# Mutating a nanobody against a RovC-like protein

The target was the T6SS transcription factor RovC-like DNA binding domain-containing protein from Hyphomicrobiales.

Target sequence: MNGSTGTDGTQSSTLRDEVPWSESLTSYDRQHFKIYLRILDACADNASEEEMAHRILGIDPSIEPVRAKKALRSHIDRANWMVTTGYKELFAG

Starting nanobody, numbered sequentially rather than by an antibody scheme: QLQLVESGGGLVQAGGSLRLSCTASGSSIIAGWFRQGPGKEREFVAVIFVVLGRTYYVDSVKGRFTISRDNAKNTLYLQMNSLKSEDTAVYYCAAISPDSVEYAYWGKGTRVTVSS

In silico complex, binder last:
Amino acid sequence: MNGSTGTDGTQSSTLRDEVPWSESLTSYDRQHFKIYLRILDACADNASEEEMAHRILGIDPSIEPVRAKKALRSHIDRANWMVTTGYKELFAG
Amino acid sequence: QLQLVESGGGLVQAGGSLRLSCTASGSSIIAGWFRQGPGKEREFVAVIFVVLGRTYYVDSVKGRFTISRDNAKNTLYLQMNSLKSEDTAVYYCAAISPDSVEYAYWGKGTRVTVSS
Repeated sequence: MNGSTGTDGTQSSTLRDEVPWSESLTSYDRQHFKIYLRILDACADNASEEEMAHRILGIDPSIEPVRAKKALRSHIDRANWMVTTGYKELFAG
Repeated sequence: QLQLVESGGGLVQAGGSLRLSCTASGSSIIAGWFRQGPGKEREFVAVIFVVLGRTYYVDSVKGRFTISRDNAKNTLYLQMNSLKSEDTAVYYCAAISPDSVEYAYWGKGTRVTVSS
């Protein structure tokens, strides 16, 4: 059962701690686009960073606080780039 | 495969209003409006990120056009107020499917003509 119980350490997909960065869409972006949107939605709902890292990235901040913070920041940065810049490539047909 | 059908275009006097609709055959994560005026390249008009509700507009339509969405009906809207002759174009609906983030699906367009 993935993360539905709120238990620590649950990993439901292959996520990286640091998002591969490029000026163009990457395969990681295409595979995890929904993760970016979940993060931004949670930010808009004022979710704590600890809650986001745990529920969305599957990293328990009580066990791995440095990893959780770093991974979340990396994903937030890429998600923001996606909704301001990267999404435009999806319409460049 | 996402199918998009626009409606609501027509002839309107400068200063007038129109509301465009785009009905989709399924859900989308990003949806928007683009337009192609006579002799011009297709240009971005407005986009909405469906879950976030975040919207962006080309500068020339800010304050006059409003993009919105009825998620239950999979319907995208463009409310166009204070229309100008330079808004004359074929307006296209476009959307990104949650099942394929490679490229947008496009409608066939609806014509808007703004007379002076």

All structures and binding outcomes described here were computed, and none was measured in an assay.

## I to E at position 29, F to V at 49, V to D at 101

In the variant carrying E29, V49 and D101, the binder's predicted hold was far weaker than that of the starting design, which remained the reference. Originally, binder I29 lay against target F33, F49 against target V83 and Y87, and V101 against target F33 and L90. The variant could not be placed reliably. Carboxylates suit nonpolar surfaces poorly, and valine fills less space than phenylalanine, so any of the mutations could have contributed.

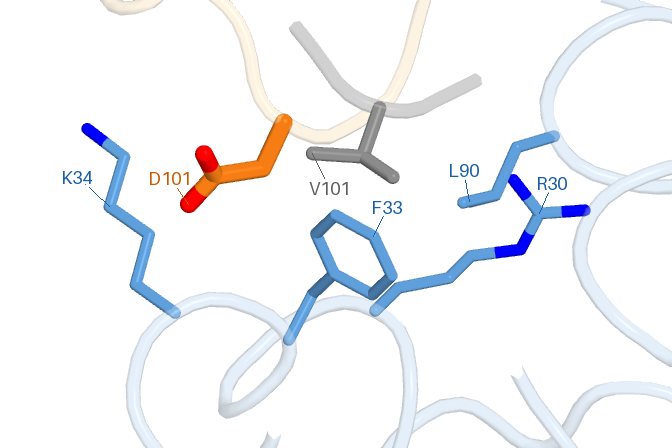
V to D at position 101, with the old side chain gray, the new one orange, and target R30, F33, K34 and L90 blue. These views use one predicted model apiece and draw its polar contacts as dashes; the text follows the consensus of the predictions, so the two can differ.

## S to T at position 28

By the model's reckoning, the T28 variant was about as good a binder as the reference. Neither serine nor threonine kept contact with the target, so the added methyl group apparently had nothing to engage. The mutation was not kept.

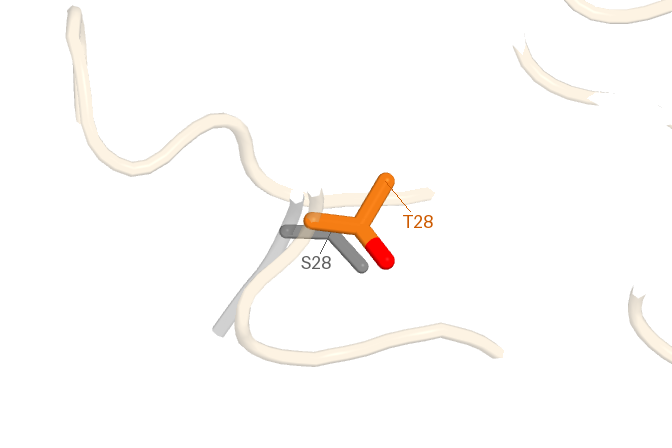
S to T at position 28, with no target residue near enough to draw.

## I to V at position 30, F to K at 49, E to A at 102

Relative to the reference, V30, K49 and A102 made the nanobody a far poorer predicted binder. No dependable complex emerged. The mutations shortened binder I30 beside target F33 and F91, put a charge where F49 had met target V83 and Y87, and removed the carboxylate paired with target R30. Each was a plausible cost, and the variant was discarded.

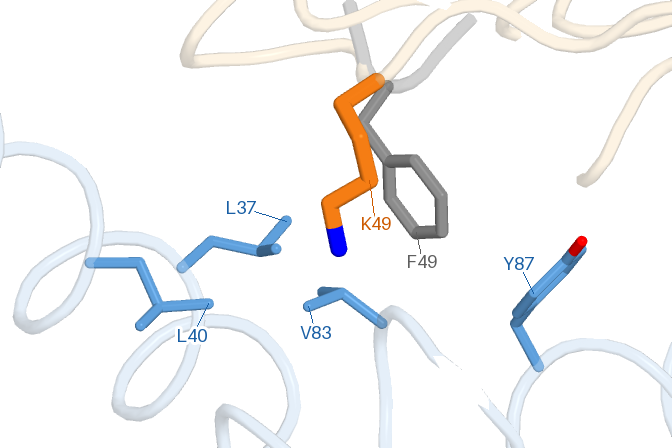
F to K at position 49, overlaid on the reference pose beside target L37, L40, V83 and Y87.

## I to L at position 29

For I to L at position 29, the model expected binding to rise. Isoleucine had touched target F33, whereas leucine also reached L37, one helical turn along. The two side chains have the same volume, but leucine branches farther from the backbone, which probably fitted this nonpolar surface better. Although binder Y56 lost its packing against target V83, the variant became the reference.

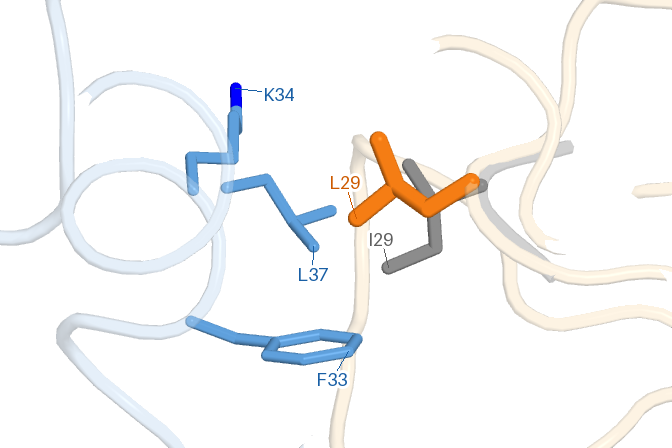
I to L at position 29, with target F33, K34 and L37.

## V to L at position 51

Once V to L at position 51 was made, the modelled interaction was about as strong as in the reference. Leucine kept valine's contact with target D41 and extended to L37, while binder R42 gained a hydrogen bond to the backbone of target G93. These additions brought no clear benefit, and the reference stood.

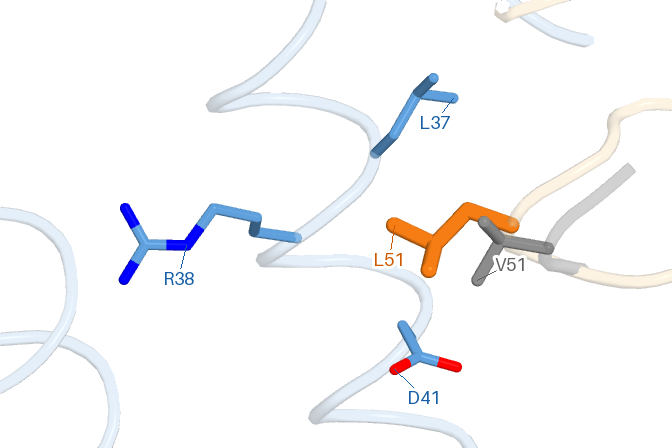
V to L at position 51, with target L37, R38 and D41.

## F to V at position 49

Introduced alone, F to V at position 49 severely compromised the predicted affinity. The phenyl ring had rested on target V83 and Y87, and without it the model found no convincing binding arrangement. Valine is also hydrophobic, so the position appeared to need the ring's reach or flat shape as well. F49 was retained.

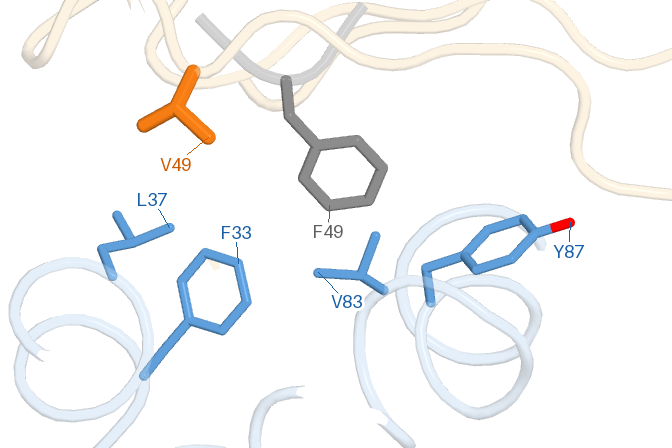
F to V at position 49, with target F33, L37, V83 and Y87.

## I to L at position 30, V to I at 51, P to S at 98

In the variant with L30, I51 and S98, the computed hold on the target was essentially unchanged. Binder L30 kept target F91 but exchanged F33 for Y87, and I51 added target L37. Serine preserved proline's hydrogen bond to target K34, which used the binder's backbone. Binder L29, V47 and F49 also gained packing, yet the variant did not displace the reference.

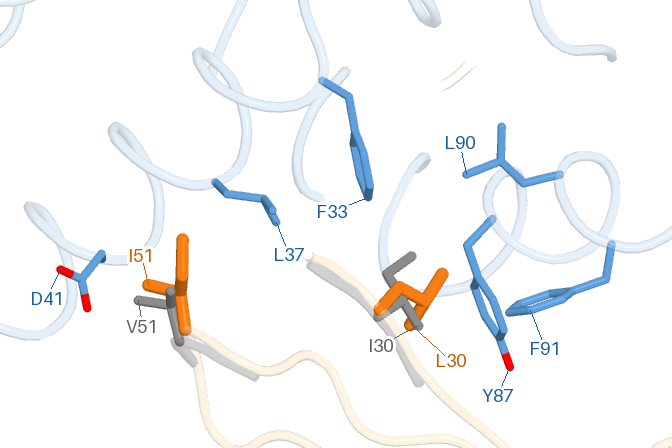
I to L at position 30 and V to I at 51, with target F33, L37, D41, Y87, L90 and F91.

## R to E at position 54

The model judged the E54 variant a weaker binder than the reference. Arginine had only grazed target V83, and glutamate made no lasting contact. So small a difference explained little, although the charge reversal may have been unfavorable over a longer range. R54 stayed.

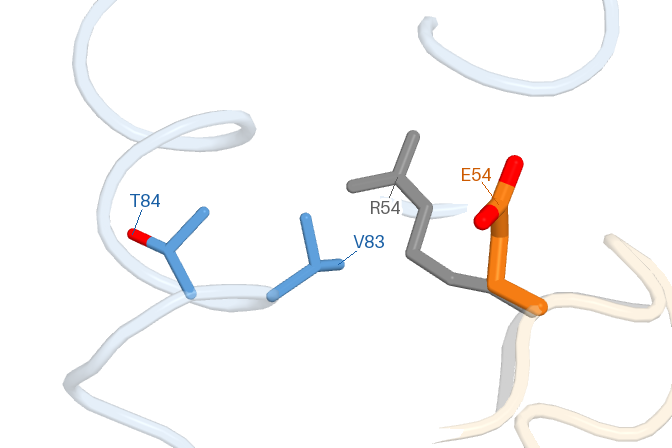
R to E at position 54, with target V83 and T84.

## Y to K at position 56, E to I at 102, Y to V at 103

Relative to the reference, K56, I102 and V103 gave a roughly equivalent predicted binder. Position 56 traded a hydrogen bond to the target V83 backbone for packing against Y87. Position 102 traded its backbone hydrogen bond to target R30 for packing against R30 and L90, and position 103 lost a glancing contact with target L90. Elsewhere, binder F44 reached target K88, while binder V101 and A104 lost contacts. Gains and losses seemed to cancel, and the reference stood.

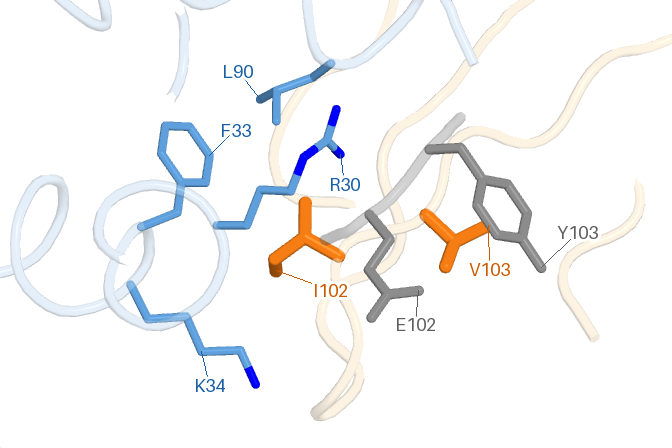
E to I at position 102 and Y to V at 103, with target R30, F33, K34 and L90.

## I to L at position 30, V to L at 51, Y to V at 56

For L30, L51 and V56 together, the model expected binding to rise. Binder L30 added target Y87 while keeping F33 and F91, and position 51 shifted from target D41 to L37, a better match for a hydrocarbon side chain. V56 gave up the hydrogen bond to target V83 and only brushed Y87. Binder L29, V47 and F49 gained target K34, F91 and F33, respectively.

Fuller packing around the target's aromatic rings may have explained the gain, but no single mutation could be credited: L51 alone had been neutral, as had an earlier combination containing L30. This variant became the reference.

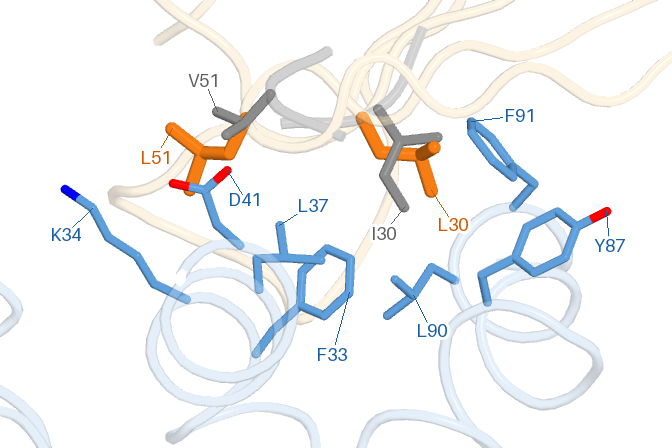
I to L at position 30 and V to L at 51, with target F33, K34, L37, D41, Y87, L90 and F91.

## L to F at position 30, L to V at 52, R to G at 54

With F30, V52 and G54 in place, the predicted interaction was badly undermined, and the binder's placement became uncertain. In the reference, binder L30 sat among target F33, Y87 and F91, L52 covered target L37, L40 and D41, and R54 now hydrogen-bonded to the target V83 backbone. Crowding by phenylalanine, valine's shorter reach and the loss of the arginine side chain were all possible causes. None of the mutations was kept.

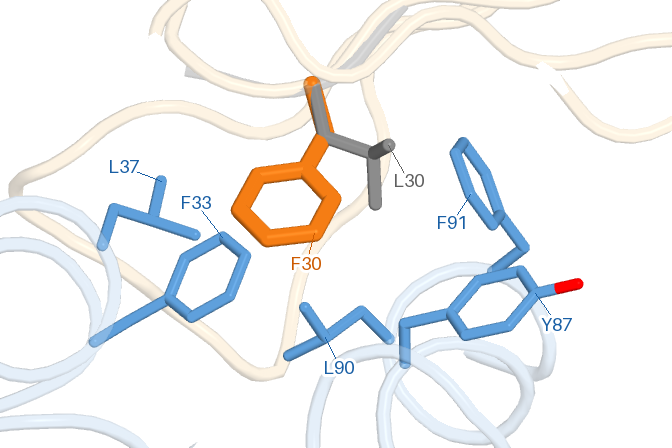
L to F at position 30, overlaid on the reference pose beside target F33, L37, Y87, L90 and F91.

## L to F at position 29, F to I at 49, A to D at 104

Introduced together, F29, I49 and D104 greatly reduced the computed affinity and left no trustworthy structure of the complex. The mutations enlarged binder L29 beside target F33, K34 and L37, removed the ring facing target F33, V83 and Y87, and put a charge where A104 had met target F91. Isoleucine may have shared valine's shortcomings at position 49, but its effect was not isolated. The reference stood.

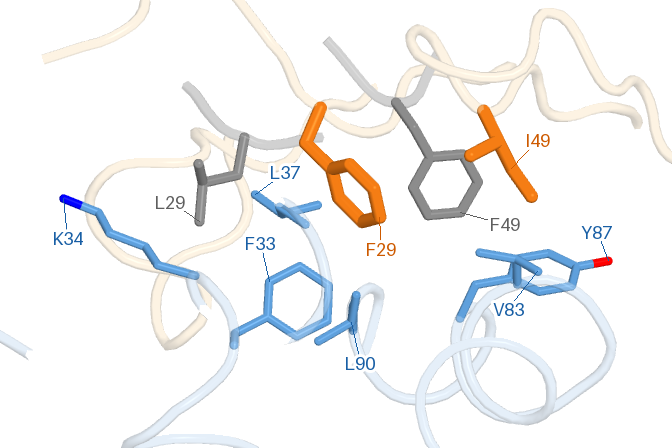
L to F at position 29 and F to I at 49, with target F33, K34, L37, V83, Y87 and L90.

## L to I at position 52, R to T at 54, V to Q at 101

In the variant with I52, T54 and Q101, the predicted hold was weaker. Binder I52 kept target L40 and D41 but lost L37, and T54 no longer engaged target V83. Q101 hydrogen-bonded to the backbone of target F33 and K34 and lay against K34, giving up valine's contacts with target R30 and its packing against F33. The new polar bonds apparently did not repay these losses, and the variant was dropped.

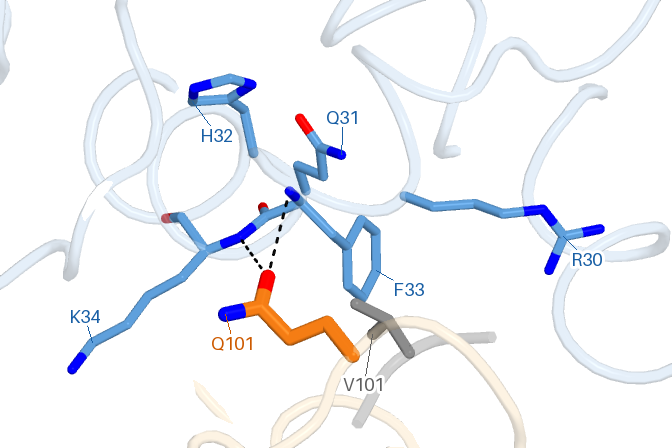
V to Q at position 101, with target R30, Q31, H32, F33 and K34.

## A to M at position 31

By the model's reckoning, the M31 variant bound about as well as the reference. Despite lying next to binder L29 and L30, neither alanine nor the longer methionine held any contact, which suggested that the side chain pointed away from the target. Alanine was retained.

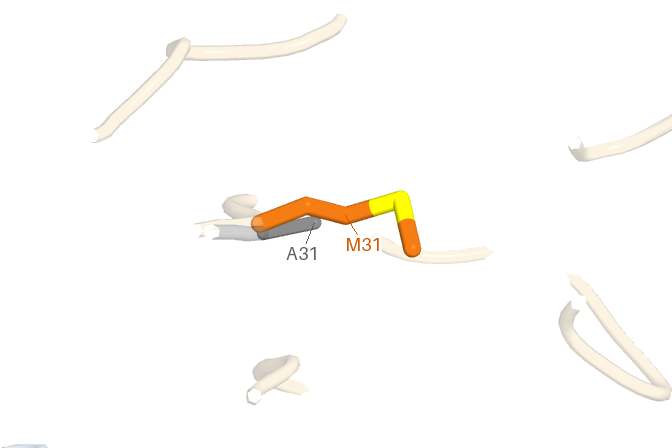
A to M at position 31, with no target residue within drawing distance.

## L to A at position 29

Relative to the reference, L to A at position 29 made a far poorer predicted binder. Alanine still touched target F33 but fell short of K34 and L37. The losses spread: binder L30 and F49 no longer reached target F33, and binder L51 lost target L37. A new salt bridge from binder D99 to target K34 did not compensate. L29 thus appeared to support the surrounding packing, and it was kept.

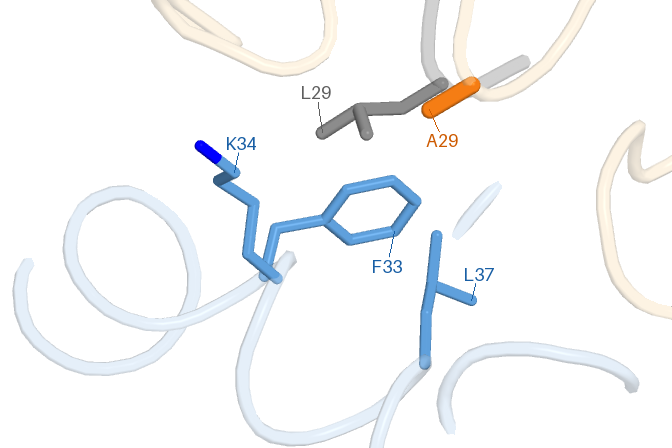
L to A at position 29, with target F33, K34 and L37.

## V to I at position 50, P to G at 98, Y to V at 103

For I50, G98 and V103 together, binding was expected to rise. None of the new residues held a target contact, and of the old ones only Y103 had skimmed target R30 and L90. Elsewhere, binder D99 gained a salt bridge with target K34, and V101 gained a backbone-to-backbone hydrogen bond with target R30. Replacing rigid proline with flexible glycine may have let the loop settle differently, although the mutations were not tested separately. The variant became the reference.

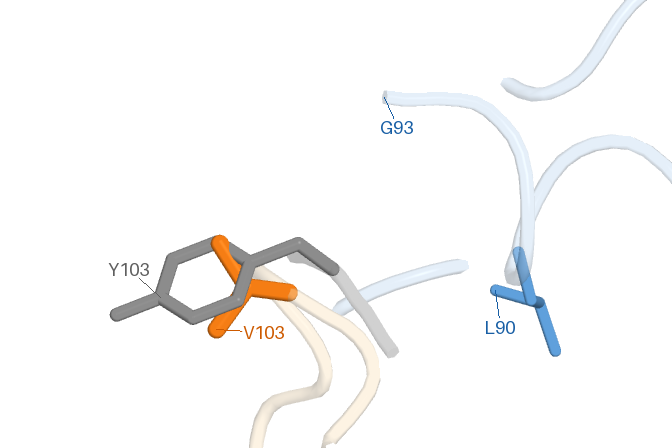
Y to V at position 103, with target L90 and G93.

## F to Y at position 49, R to T at 54, V to T at 101

Once Y49, T54 and T101 were introduced, the modelled interaction was severely undermined. Tyrosine kept the ring's contacts, added target L37 and hydrogen-bonded to the target V83 backbone. However, binder T54 lost target V83, T101 lost target L90, binder L51 and L52 both lost target L37, and the D99 salt bridge disappeared. The tyrosine hydroxyl may have displaced its neighbors, but either threonine could also have been responsible. The variant was discarded.

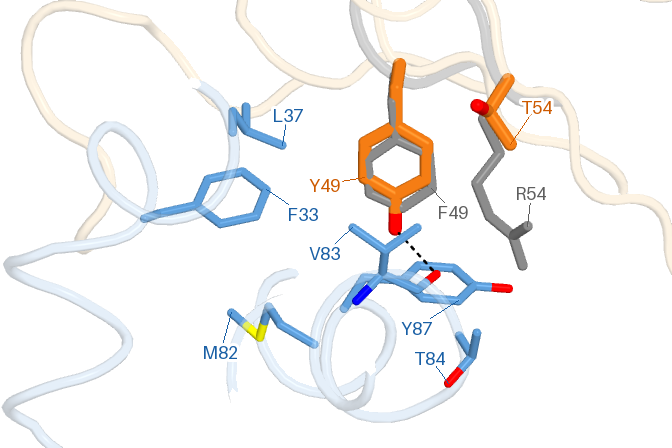
F to Y at position 49 and R to T at 54, with target F33, L37, M82, V83, T84 and Y87.

## L to I at position 29, F to T at 49, S to D at 100

Introduced into the binder, I29, T49 and D100 gave a much lower predicted affinity, with no well-defined binding position. I29 reversed an earlier favorable mutation, and T49 offered a small polar side chain to target F33, V83 and Y87. Binder S100 had only lightly touched target R30 and Q31, so lost packing seemed the likelier cause. The reference stood.

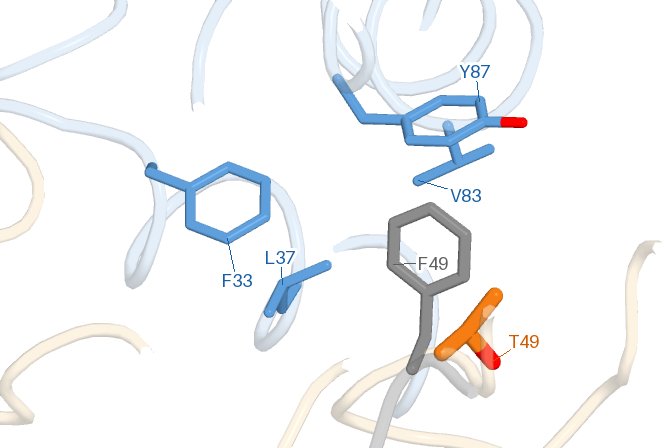
F to T at position 49, overlaid on the reference pose beside target F33, L37, V83 and Y87.

## F to K at position 49

In the K49 variant, the computed hold on the target was far weaker, and the binder could not be positioned with confidence. Lysine has length, but it replaced a flat ring against target F33, V83 and Y87 with a flexible chain whose charge would be costly to bury. Together with the valine result, this suggested a need for both bulk and nonpolar character. F49 was kept.

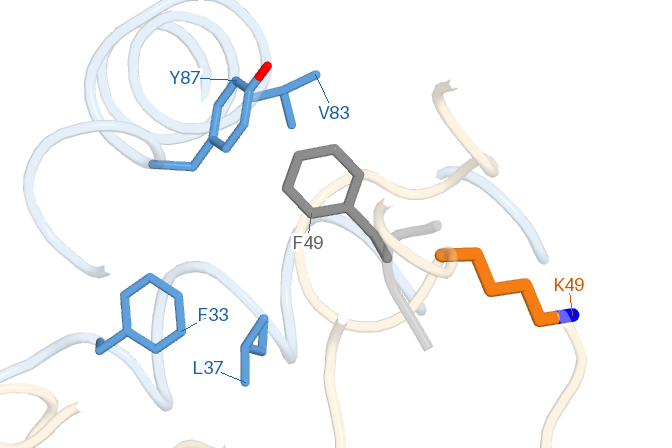
F to K at position 49, with target F33, L37, V83 and Y87.

## The final design and what the target favors

The best design was the last reference, which was predicted to bind far better than the start, through a confidently modelled interface. It carried I to L at positions 29 and 30, V to I at 50, V to L at 51, Y to V at 56, P to G at 98 and Y to V at 103.

Final sequence: QLQLVESGGGLVQAGGSLRLSCTASGSSLLAGWFRQGPGKEREFVAVIFILLGRTVYVDSVKGRFTISRDNAKNTLYLQMNSLKSEDTAVYYCAAISGDSVEVAYWGKGTRVTVSS

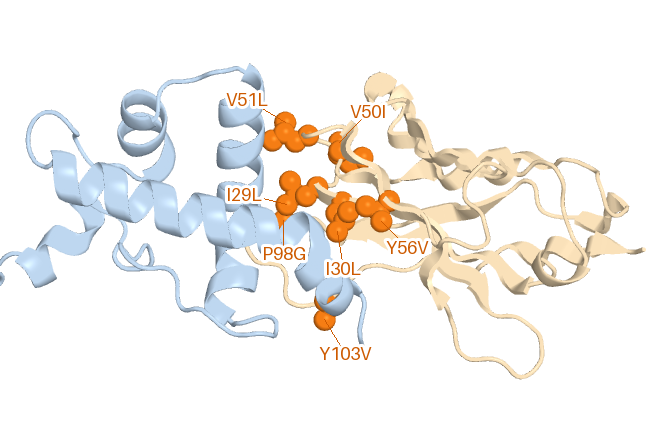
The final complex, with the target pale blue, the binder pale orange and the side chains that differ from the start as orange spheres.

The predictions favored closely fitted nonpolar side chains against the target's helices. The clearest preferences were for phenylalanine at binder position 49, against target F33, V83 and Y87, and leucine at 29, against target F33, K34 and L37. Leucine also suited position 30, among the target's aromatic rings, and positions 51 and 52, beside target L37, although that support came from combined mutations. Binder F34, V47, A94, I96, A104 and W106 surrounded target F91.

Polar contacts complemented this core: binder R54 bonded to the target V83 backbone, D99 paired with target K34, and the backbone of binder V101 and E102 engaged target R30. Positions 28 and 31 were indifferent to the mutations tried.

The predictions disfavored shrinking binder L29 or F49, placing lysine at 49, and reversing the charge at 54. Less certainly, they argued against aromatic rings at 29 or 30 and acidic side chains at 29, 101 or 104. Added contacts alone did not ensure better predicted binding, especially when existing hydrophobic packing was lost.